# Fitting a minibinder to a response regulator domain

The surface this binder covers is mostly one target helix, where exposed hydrophobic side chains sit among polar and acidic ones, plus neighboring loops. The target is a response regulatory domain-containing protein from Alphaproteobacteria, and the binder is an 84-residue helical miniprotein. All structures and binding effects here are computed estimates that only experiments could confirm.

Target sequence: MLHRDRVLIVDDEFIIAQTLCVYVEDLGLTVCGTAASADEAVALAVDQRPFIVLMDMRLQGDRDGVDASQEIHERVGSKVVFITGSREPATLARIEGDHPSAVLFKPISEGQLVAVIRRLLEEDPGA

Starting binder: QELEEEEEEEEDEEAEEKFITYMEQFMQLVEKLMEKAIRNKGPNPEEIIERIKKLMIEFIEMLIEFLYEFEEKKKKRRRRRKRR

Computed backbone of the complex, before any changes:
Amino acid sequence: MLHRDRVLIVDDEFIIAQTLCVYVEDLGLTVCGTAASADEAVALAVDQRPFIVLMDMRLQGDRDGVDASQEIHERVGSKVVFITGSREPATLARIEGDHPSAVLFKPISEGQLVAVIRRLLEEDPGA
Amino acid sequence: QELEEEEEEEEDEEAEEKFITYMEQFMQLVEKLMEKAIRNKGPNPEEIIERIKKLMIEFIEMLIEFLYEFEEKKKKRRRRRKRR
């Protein structure tokens, strides 16, 4: 059972993570946690069962955002939105192979994030 | 020699731009949190103050790291030029 009001934020840059927290809270949603590594992200996703995960590609440790997202798809089924600073073709191809719900590029405006989150909530109203 | 100097200048400019962007993001976030505290929107004021404290600590740490790295690059460049 996924919690429609819960959003997990995965970004190893503290200021970006906190900015995303404010954007999510302004929507009336709950940030169920923040993670800076793939292992942390997966653990929080399994425990908190968020409807949406905001996922950075570069994380602390050996595993990246796609590694984390693949495990979250398999174990939880959350909607994953990638937020990346990279436009490198190899990075984008790796992200697209994960079949995320959306891909946004840094710097992220509040309006861009709000639009994506509202779209995902509308597309799956029965969760 | 001239290419090496251009690469060093380009790297310095990129590092400065990244730090300026980081600083702008920090200032915008603090401003938004202060607005919430003043207008009584969102979490209670005590929670917002604690979040601002954490942000200030993080910013100061990043600022100190930036300044140390900048000074270390200057020392290495002066040492290389003196050896020649």
């Amino acid at each position: 059972m996924l919690h429609r009001d819960r959003v997990l934020i995965v970004d190893d840059e503290f200021i970006i993570a906190q900015t995303l927290c404010v954007y999510v809270e302004d929507l009336g949603l709950t940030v169920c946690g923040t993670a800076a590594s793939a292992d942390e992200a997966v653990a929080l996703a399994v425990d908190q069962r968020p409807f949406i995960v905001l996922m950075d590609m570069r994380l602390q440790g050996d595993r990246d955002g796609v590694d984390a997202s693949q495990e979250i798809h398999e174990r939880v089924g959350s909607k994953v939105v990638f937020i990346t600073g990279s436009r490198e073709p190899a990075t984008l191809a790796r992200i697209e192979g994960d079949h995320p719900s959306a891909v946004l590029f840094k710097p992220i405006s509040e309006g861009q994030l709000v639009a994506v989150i509202r779209r995902l909530l509308e597309e799956d109203p029965g969760a | 020699q001239e290419l090496e100097e251009e690469e060093e200048e380009e790297e310095d400019e990129e590092a400065e731009e990244k730090f300026i962007t980081y600083m702008e993001q920090f200032m915008q976030l603090v401003e938004k949190l202060m607005e919430k505290a003043i207008r009584n929107k969102g979490p209670n004021p005590e929670e917002i103050i604690e979040r601002i404290k954490k942000l200030m600590i993080e910013f100061i740490e990043m600022l100190i790291e930036f300044l140390y790295e900048f000074e270390e690059k200057k020392k290495k460049r002066r040492r290389r030029r003196k050896r020649r």

In the starting model, binder helix 1 lays Y22 on target I15 and L29 across target Q18, T19 and V22, while its K32 and K36 pair with target acids. Helix 2 contributes R51, L55 and E58. Each step makes substitutions in the baseline, meaning the best binder so far.

## L29->Y, K54->M and E58->I

The predicted affinity class for this trio is compromised. No reliable pose emerges, so the new contacts are unknown. Binder L29 spans target Q18, T19 and V22, where tyrosine may fit poorly, but the two substitutions near target F14 could also be responsible.

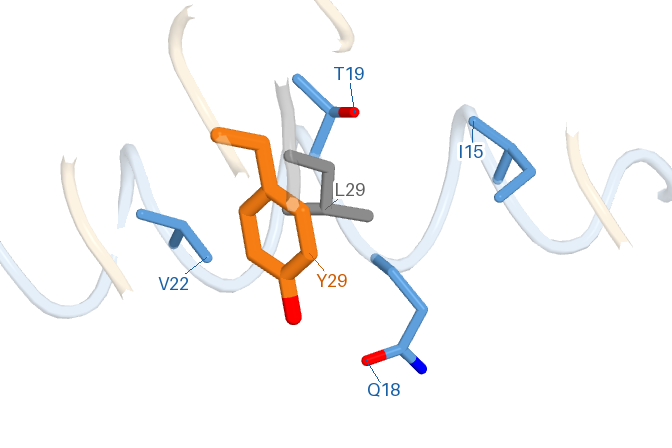
L29->Y beside target I15, Q18, T19 and V22, with the old side chain gray, the new one orange and target residues blue. Each close-up shows one of several predicted models, with close polar atoms joined by dashes; the text goes by what most predictions agree on, which may be fewer bonds.

## E58->G

E58->G is worth a look, because it is predicted to impair binding. The glutamate rests against target F14 from helix 2, and the glycine variant has no trustworthy pose. Glycine removes that packing and tends to loosen helices, either of which might matter in this background.

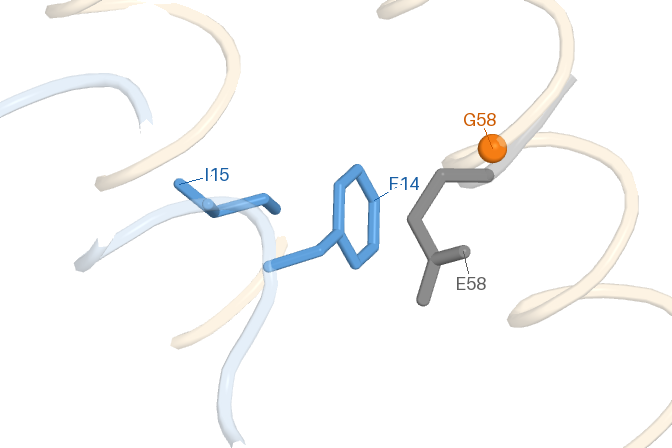
E58->G near target F14 and I15.

## L29->S and L55->I

In silico, this variant's affinity declines relative to the baseline, and its placement is uncertain. Serine offers little of leucine's surface to target Q18, T19 and V22, while isoleucine reshapes the side chain facing target F14 and Q18. Their effects can't be separated.

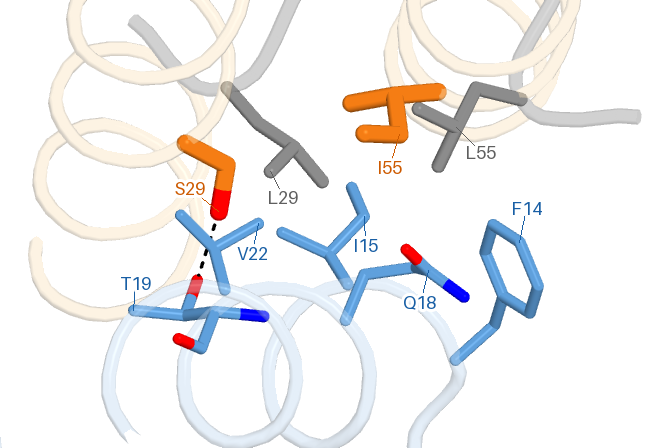
L29->S and L55->I with target F14, I15, Q18, T19 and V22.

## F26->V and L29->N

So here's the deal with this pair: it is predicted to bind worse, with no dependable pose. Binder F26 only grazes target I15, whereas L29 is well engaged. Both substitutions strip hydrophobic surface from helix 1, a plausible shared cause.

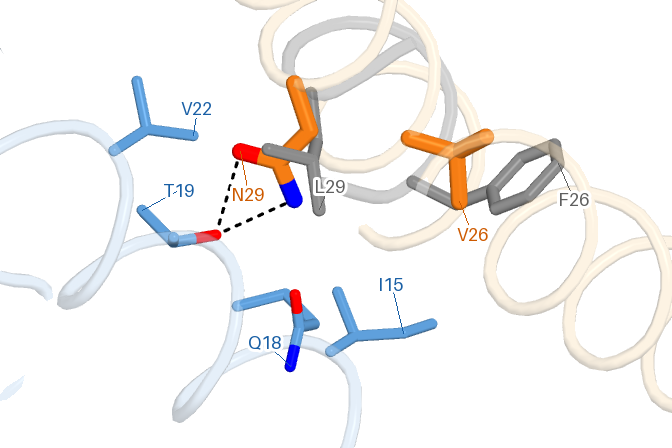
F26->V and L29->N facing target I15, Q18, T19 and V22.

## Y22->M, Q25->V and E58->L

Predicted binding for these three is about level with the baseline, so they aren't kept. Binder M22 still meets target I15, V25 brushes I15 and T19, and L58 covers both F14 and I15. Meanwhile, binder L29 loses target V22, and K32 loses its salt bridge to target D26. The gains and losses may cancel.

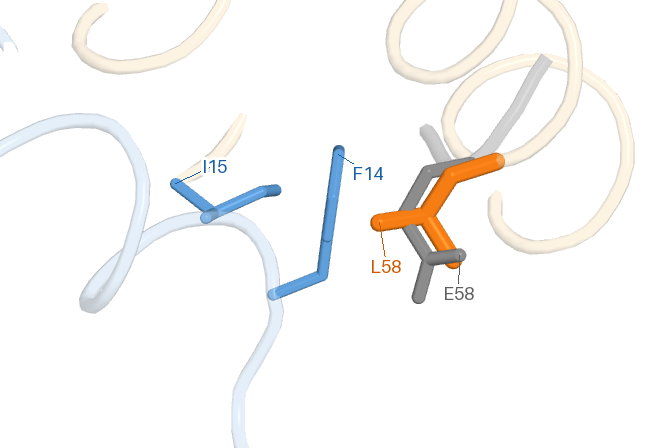
E58->L next to target F14 and I15.

## L33->I

Against the baseline, L33->I lowers predicted affinity and leaves the pose unresolved. This helix 1 leucine has only a glancing contact with target V22, which doesn't explain the loss. Isoleucine branches nearer the backbone and might disturb the binder's own packing.

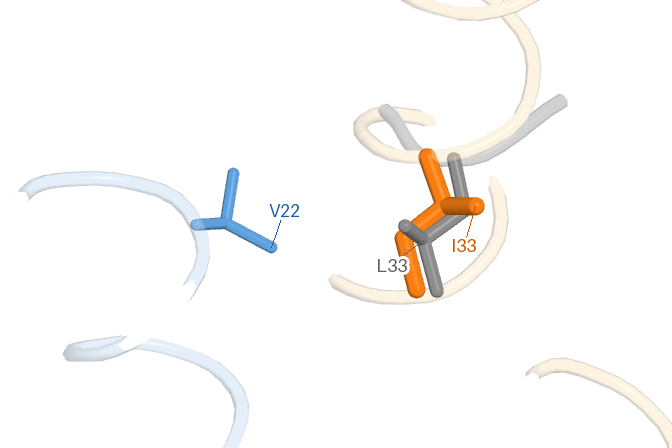
L33->I beside target V22.

## K32->Y

The predicted affinity class for K32->Y is greatly improved, and this becomes the baseline. The helix 1 lysine lies on target V22 and forms salt bridges with D26 and E110. Tyrosine packs against those three plus target Y23, and hydrogen-bonds to both acids. A broad ring with a polar tip seems to suit this mixed patch better than a flexible positive charge.

Other contacts shift too. Binder Y22 reaches target E13, Q25 reaches target I16, and L55 leaves target F14. Binder K18 ends up near the like-charged target R58.

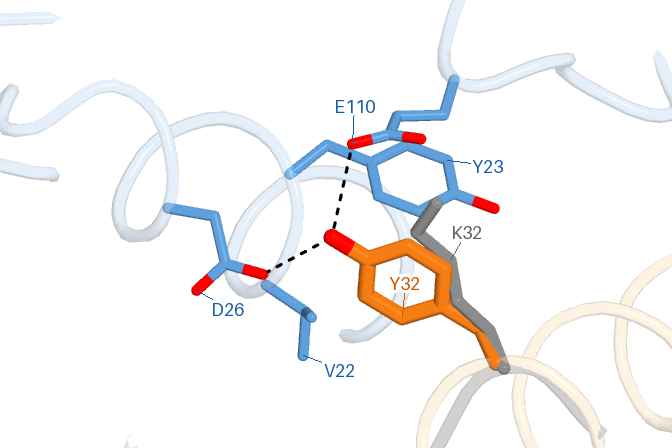
K32->Y with target V22, Y23, D26 and E110, the old binder laid onto the new pose.

## K54->F

K54->F is worth a look, because it sharply impairs modelled binding. On helix 2, the lysine skims target F14, while phenylalanine packs against it and binder L55 regains it. However, binder Y22 loses target E13 and Q25 loses target T19. The extra aromatic contact may come at the cost of seating helix 1 properly.

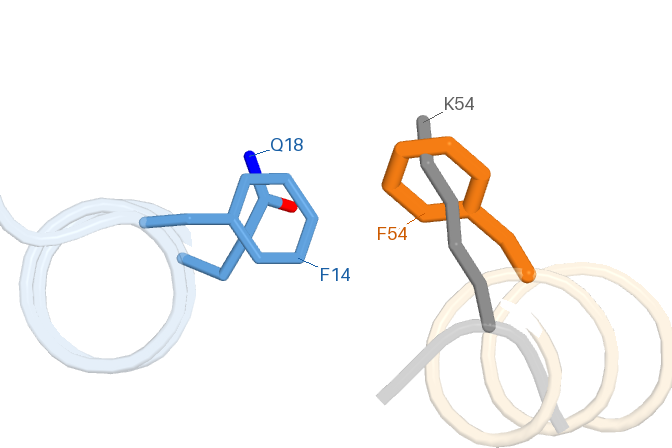
K54->F near target F14 and Q18.

## R51->Y, K54->Q and L55->F

In silico, this variant's affinity falls below the baseline's. Binder R51 lies on target V22 and forms a salt bridge with E25, whereas tyrosine just grazes Q18 and V22. Binder Q54 makes no lasting contact, and F55 meets target Q18 as leucine does. The missing salt bridge is a suspect, though it isn't tested alone.

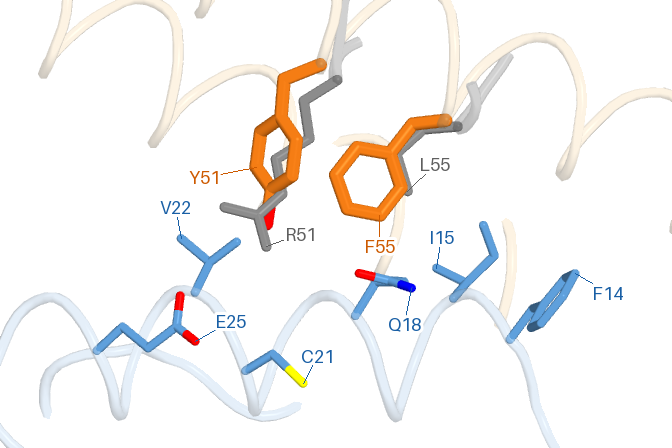
R51->Y and L55->F with target F14, I15, Q18, C21, V22 and E25.

## Q28->P

Here's the deal with Q28->P: it is expected to bind worse. Glutamine rests on P107 in a target loop, and proline gives up that contact. Proline also lacks the backbone NH that a helix needs, so distortion of helix 1 could explain why binder Y22 loses target E13 as well.

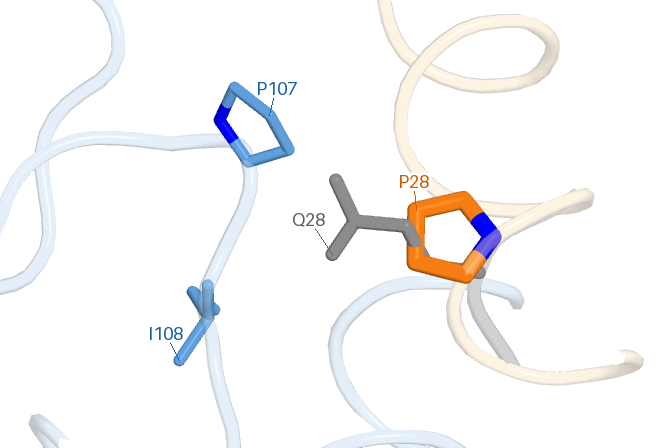
Q28->P opposite target P107 and I108.

## K18->E, L29->Q and K36->R

The prediction places this trio far below the baseline. Binder E18 turns a like-charge encounter with target R58 into a salt bridge, and R36 preserves the bridge to target D26. But binder Q29 holds only target T19, losing Q18 and V22. That lost packing probably outweighs the tidier charges.

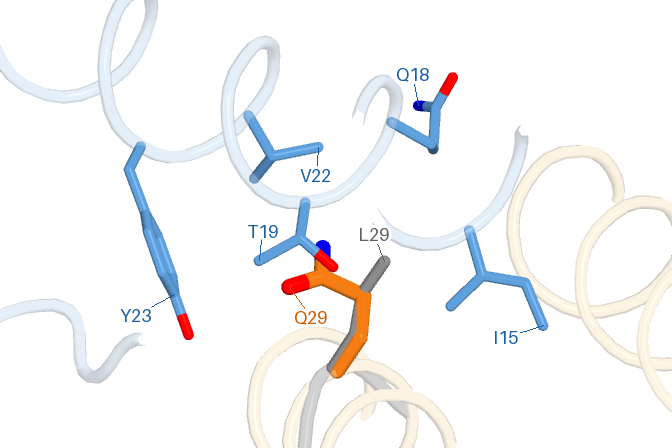
L29->Q among target I15, Q18, T19, V22 and Y23.

## Y22->W, F26->I and K36->N

Relative to the baseline, these substitutions lower computed affinity. Binder Y22 packs on target E13, I15 and I16, but the larger tryptophan only brushes the first two. Binder I26 keeps target I15, while the short, neutral N36 gives up the salt bridge to target D26. Any of the three could contribute.

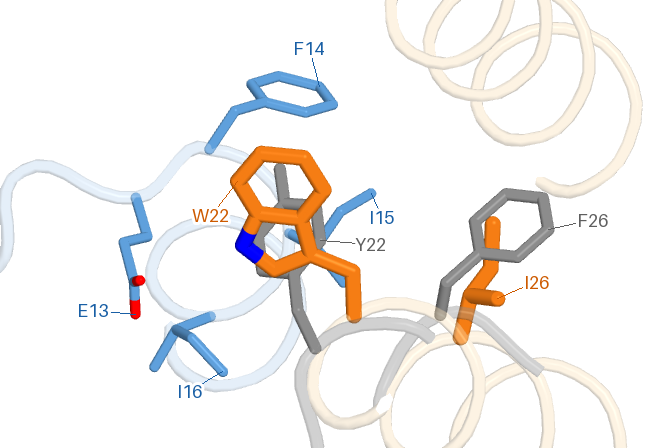
Y22->W and F26->I with target E13, F14, I15 and I16.

## E58->G and E65->S

The predicted affinity class for this pair is severely compromised. Glycine reduces the packing on target F14 to a light touch, and binder position 65 has no persistent contact in either form. That seems too little to explain so large a drop, so a less stable helix 2 may contribute.

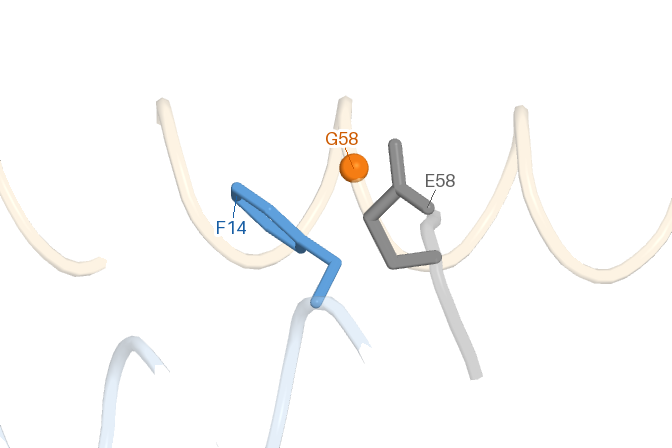
E58->G beside target F14.

## L29->E and F59->I

This pair is worth a look, because it heavily impairs predicted binding, leaving no credible pose. Glutamate puts a charge where leucine covers target Q18, T19 and V22, and isoleucine replaces a helix 2 ring resting on target I15. Both plausibly weaken the hydrophobic center of the interface.

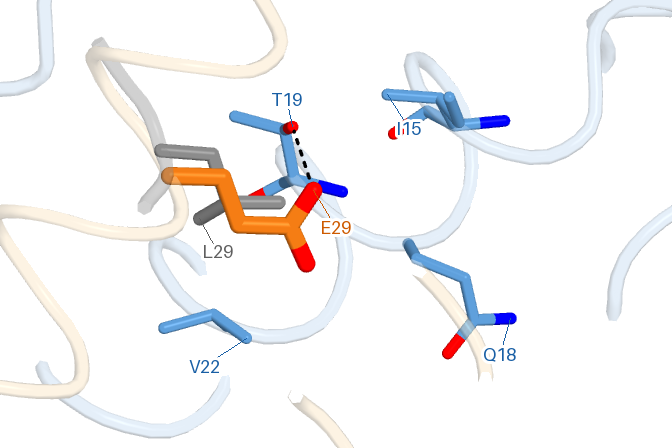
L29->E facing target I15, Q18, T19 and V22.

## T21->L, Q25->T and Q28->Y

In silico, this variant's affinity drops far below the baseline's, and no pose is convincing. All three original residues touch target P107. Binder T21 also meets target K106, while Q25 packs on target I16, T19 and I108 and hydrogen-bonds to the I108 backbone. Threonine may be too short for that bond, and the bulkier neighbors may crowd the loop.

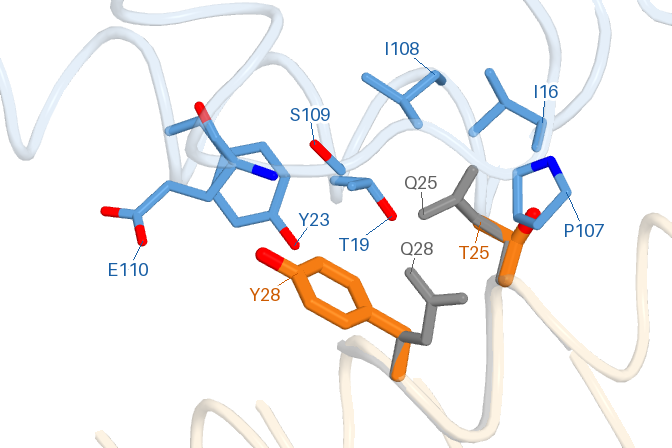
Q25->T and Q28->Y near target I16, T19, Y23 and P107 through E110, the variant laid onto the earlier design's pose.

## F26->L

So here's the deal with F26->L: it is predicted to bind much worse, with no settled pose. In the baseline, this helix 1 ring packs on target I15. Leucine is hydrophobic too, so the ring's size and shape likely matter, either against the target or within the binder.

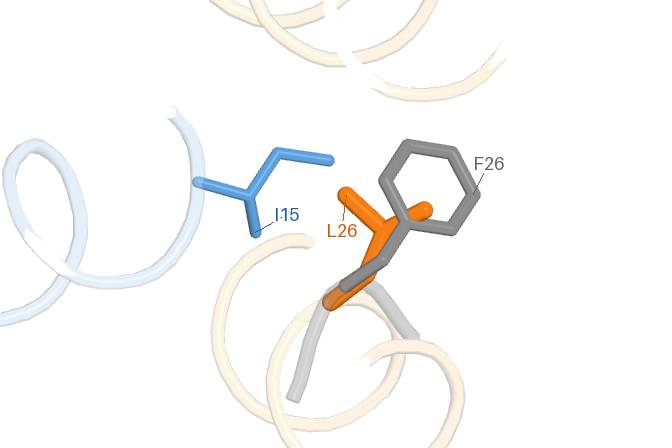
F26->L beside target I15, the variant laid onto the earlier design's pose.

## L55->D and E58->I

Modelled binding puts this pair far beneath the baseline. Aspartate keeps leucine's contact with target Q18 and adds a hydrogen bond, and isoleucine stays on target F14. However, binder L29 loses target Q18. The contacts hardly explain the size of the loss, though partly burying aspartate's charge could be costly.

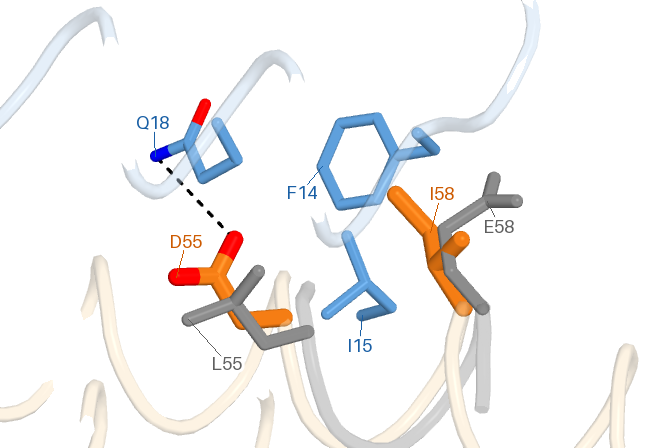
L55->D and E58->I with target F14, I15 and Q18.

## K18->R and L55->V

Compared with the baseline, this pair raises predicted affinity, and both substitutions carry forward. Binder R18 remains near target R58 but now packs against it, as arginines can despite their like charges. Binder V55 keeps target Q18 and adds I15. Closer packing at either site could account for the gain.

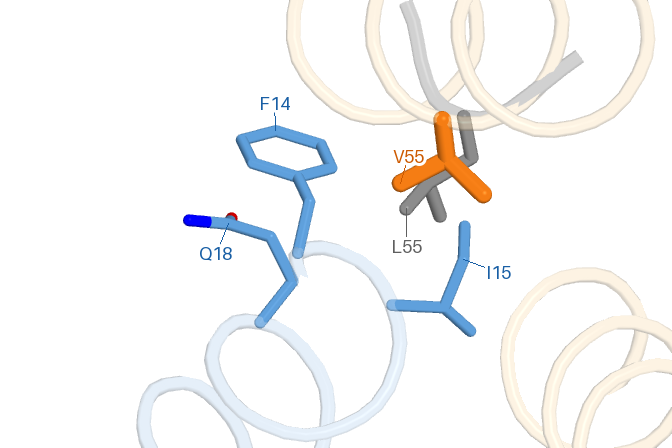
L55->V next to target F14, I15 and Q18.

## E10->K, Y22->N and E58->G

The predicted affinity class for this trio is improved, and all three are kept. Binder K10 lightly touches target E88, an opposite charge, where glutamate has no stable contact. Binder N22 hydrogen-bonds to target E13, replacing tyrosine's packing and its bond to the target I15 backbone. Binder G58 just skims target F14 and I15.

Elsewhere, binder K54 gains target Q18, V55 loses target I15, and Y32 loses its hydrogen bond to target E110. The contacts offer no clear explanation. Since E58->G appears in two earlier losses, its effect may depend on context, or its companions may outweigh it.

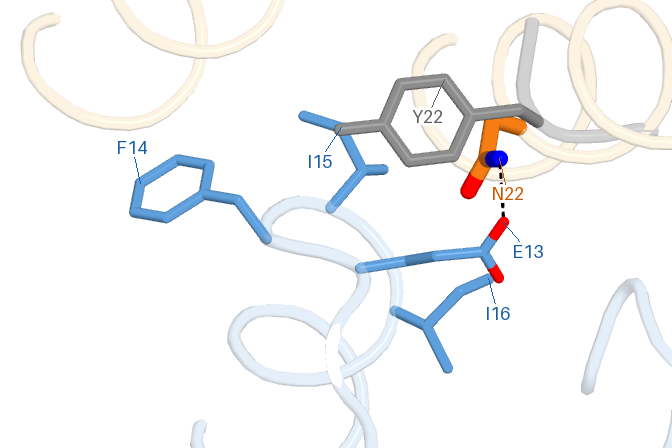
Y22->N with target E13, F14, I15 and I16.

## The resulting binder

Best design overall: QELEEEEEEKEDEEAEERFITNMEQFMQLVEYLMEKAIRNKGPNPEEIIERIKKVMIGFIEMLIEFLYEFEEKKKKRRRRRKRR

It carries E10->K, K18->R, Y22->N, K32->Y, L55->V and E58->G. Its predicted binding is far better than the starting binder's, and its interface is modelled with confidence.

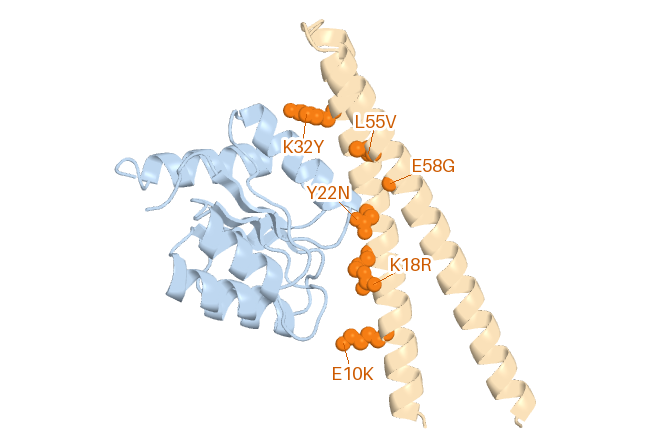
The whole final complex, with the target pale blue, the binder pale orange and side chains that differ from the start as orange spheres.

## What this target wants

The predictions favor a helix with well-fitted hydrophobic side chains and polar contacts around them. The clearest preference is tyrosine at binder position 32, covering target V22 and Y23 and hydrogen-bonding to D26. They also favor binder F26 on target I15, L33 beside target V22, and L29 across target Q18, T19 and V22, although L29 is only ever replaced alongside other residues.

Around that center, the models retain binder T21, Q25 and Q28 against the target's P107 loop, with Q25 reaching the I108 backbone. Binder K36 and R51 supply positive charges for target D26 and E25. Binder R18, N22 and V55 have support only as parts of combinations.

The predictions argue against proline at binder position 28, phenylalanine at 54 and, more tentatively, polar residues at 29 or aspartate at 55. Even conservative swaps at 26 and 33 fare badly, and an added salt bridge or aromatic contact is no guarantee of better predicted binding when packing elsewhere is lost.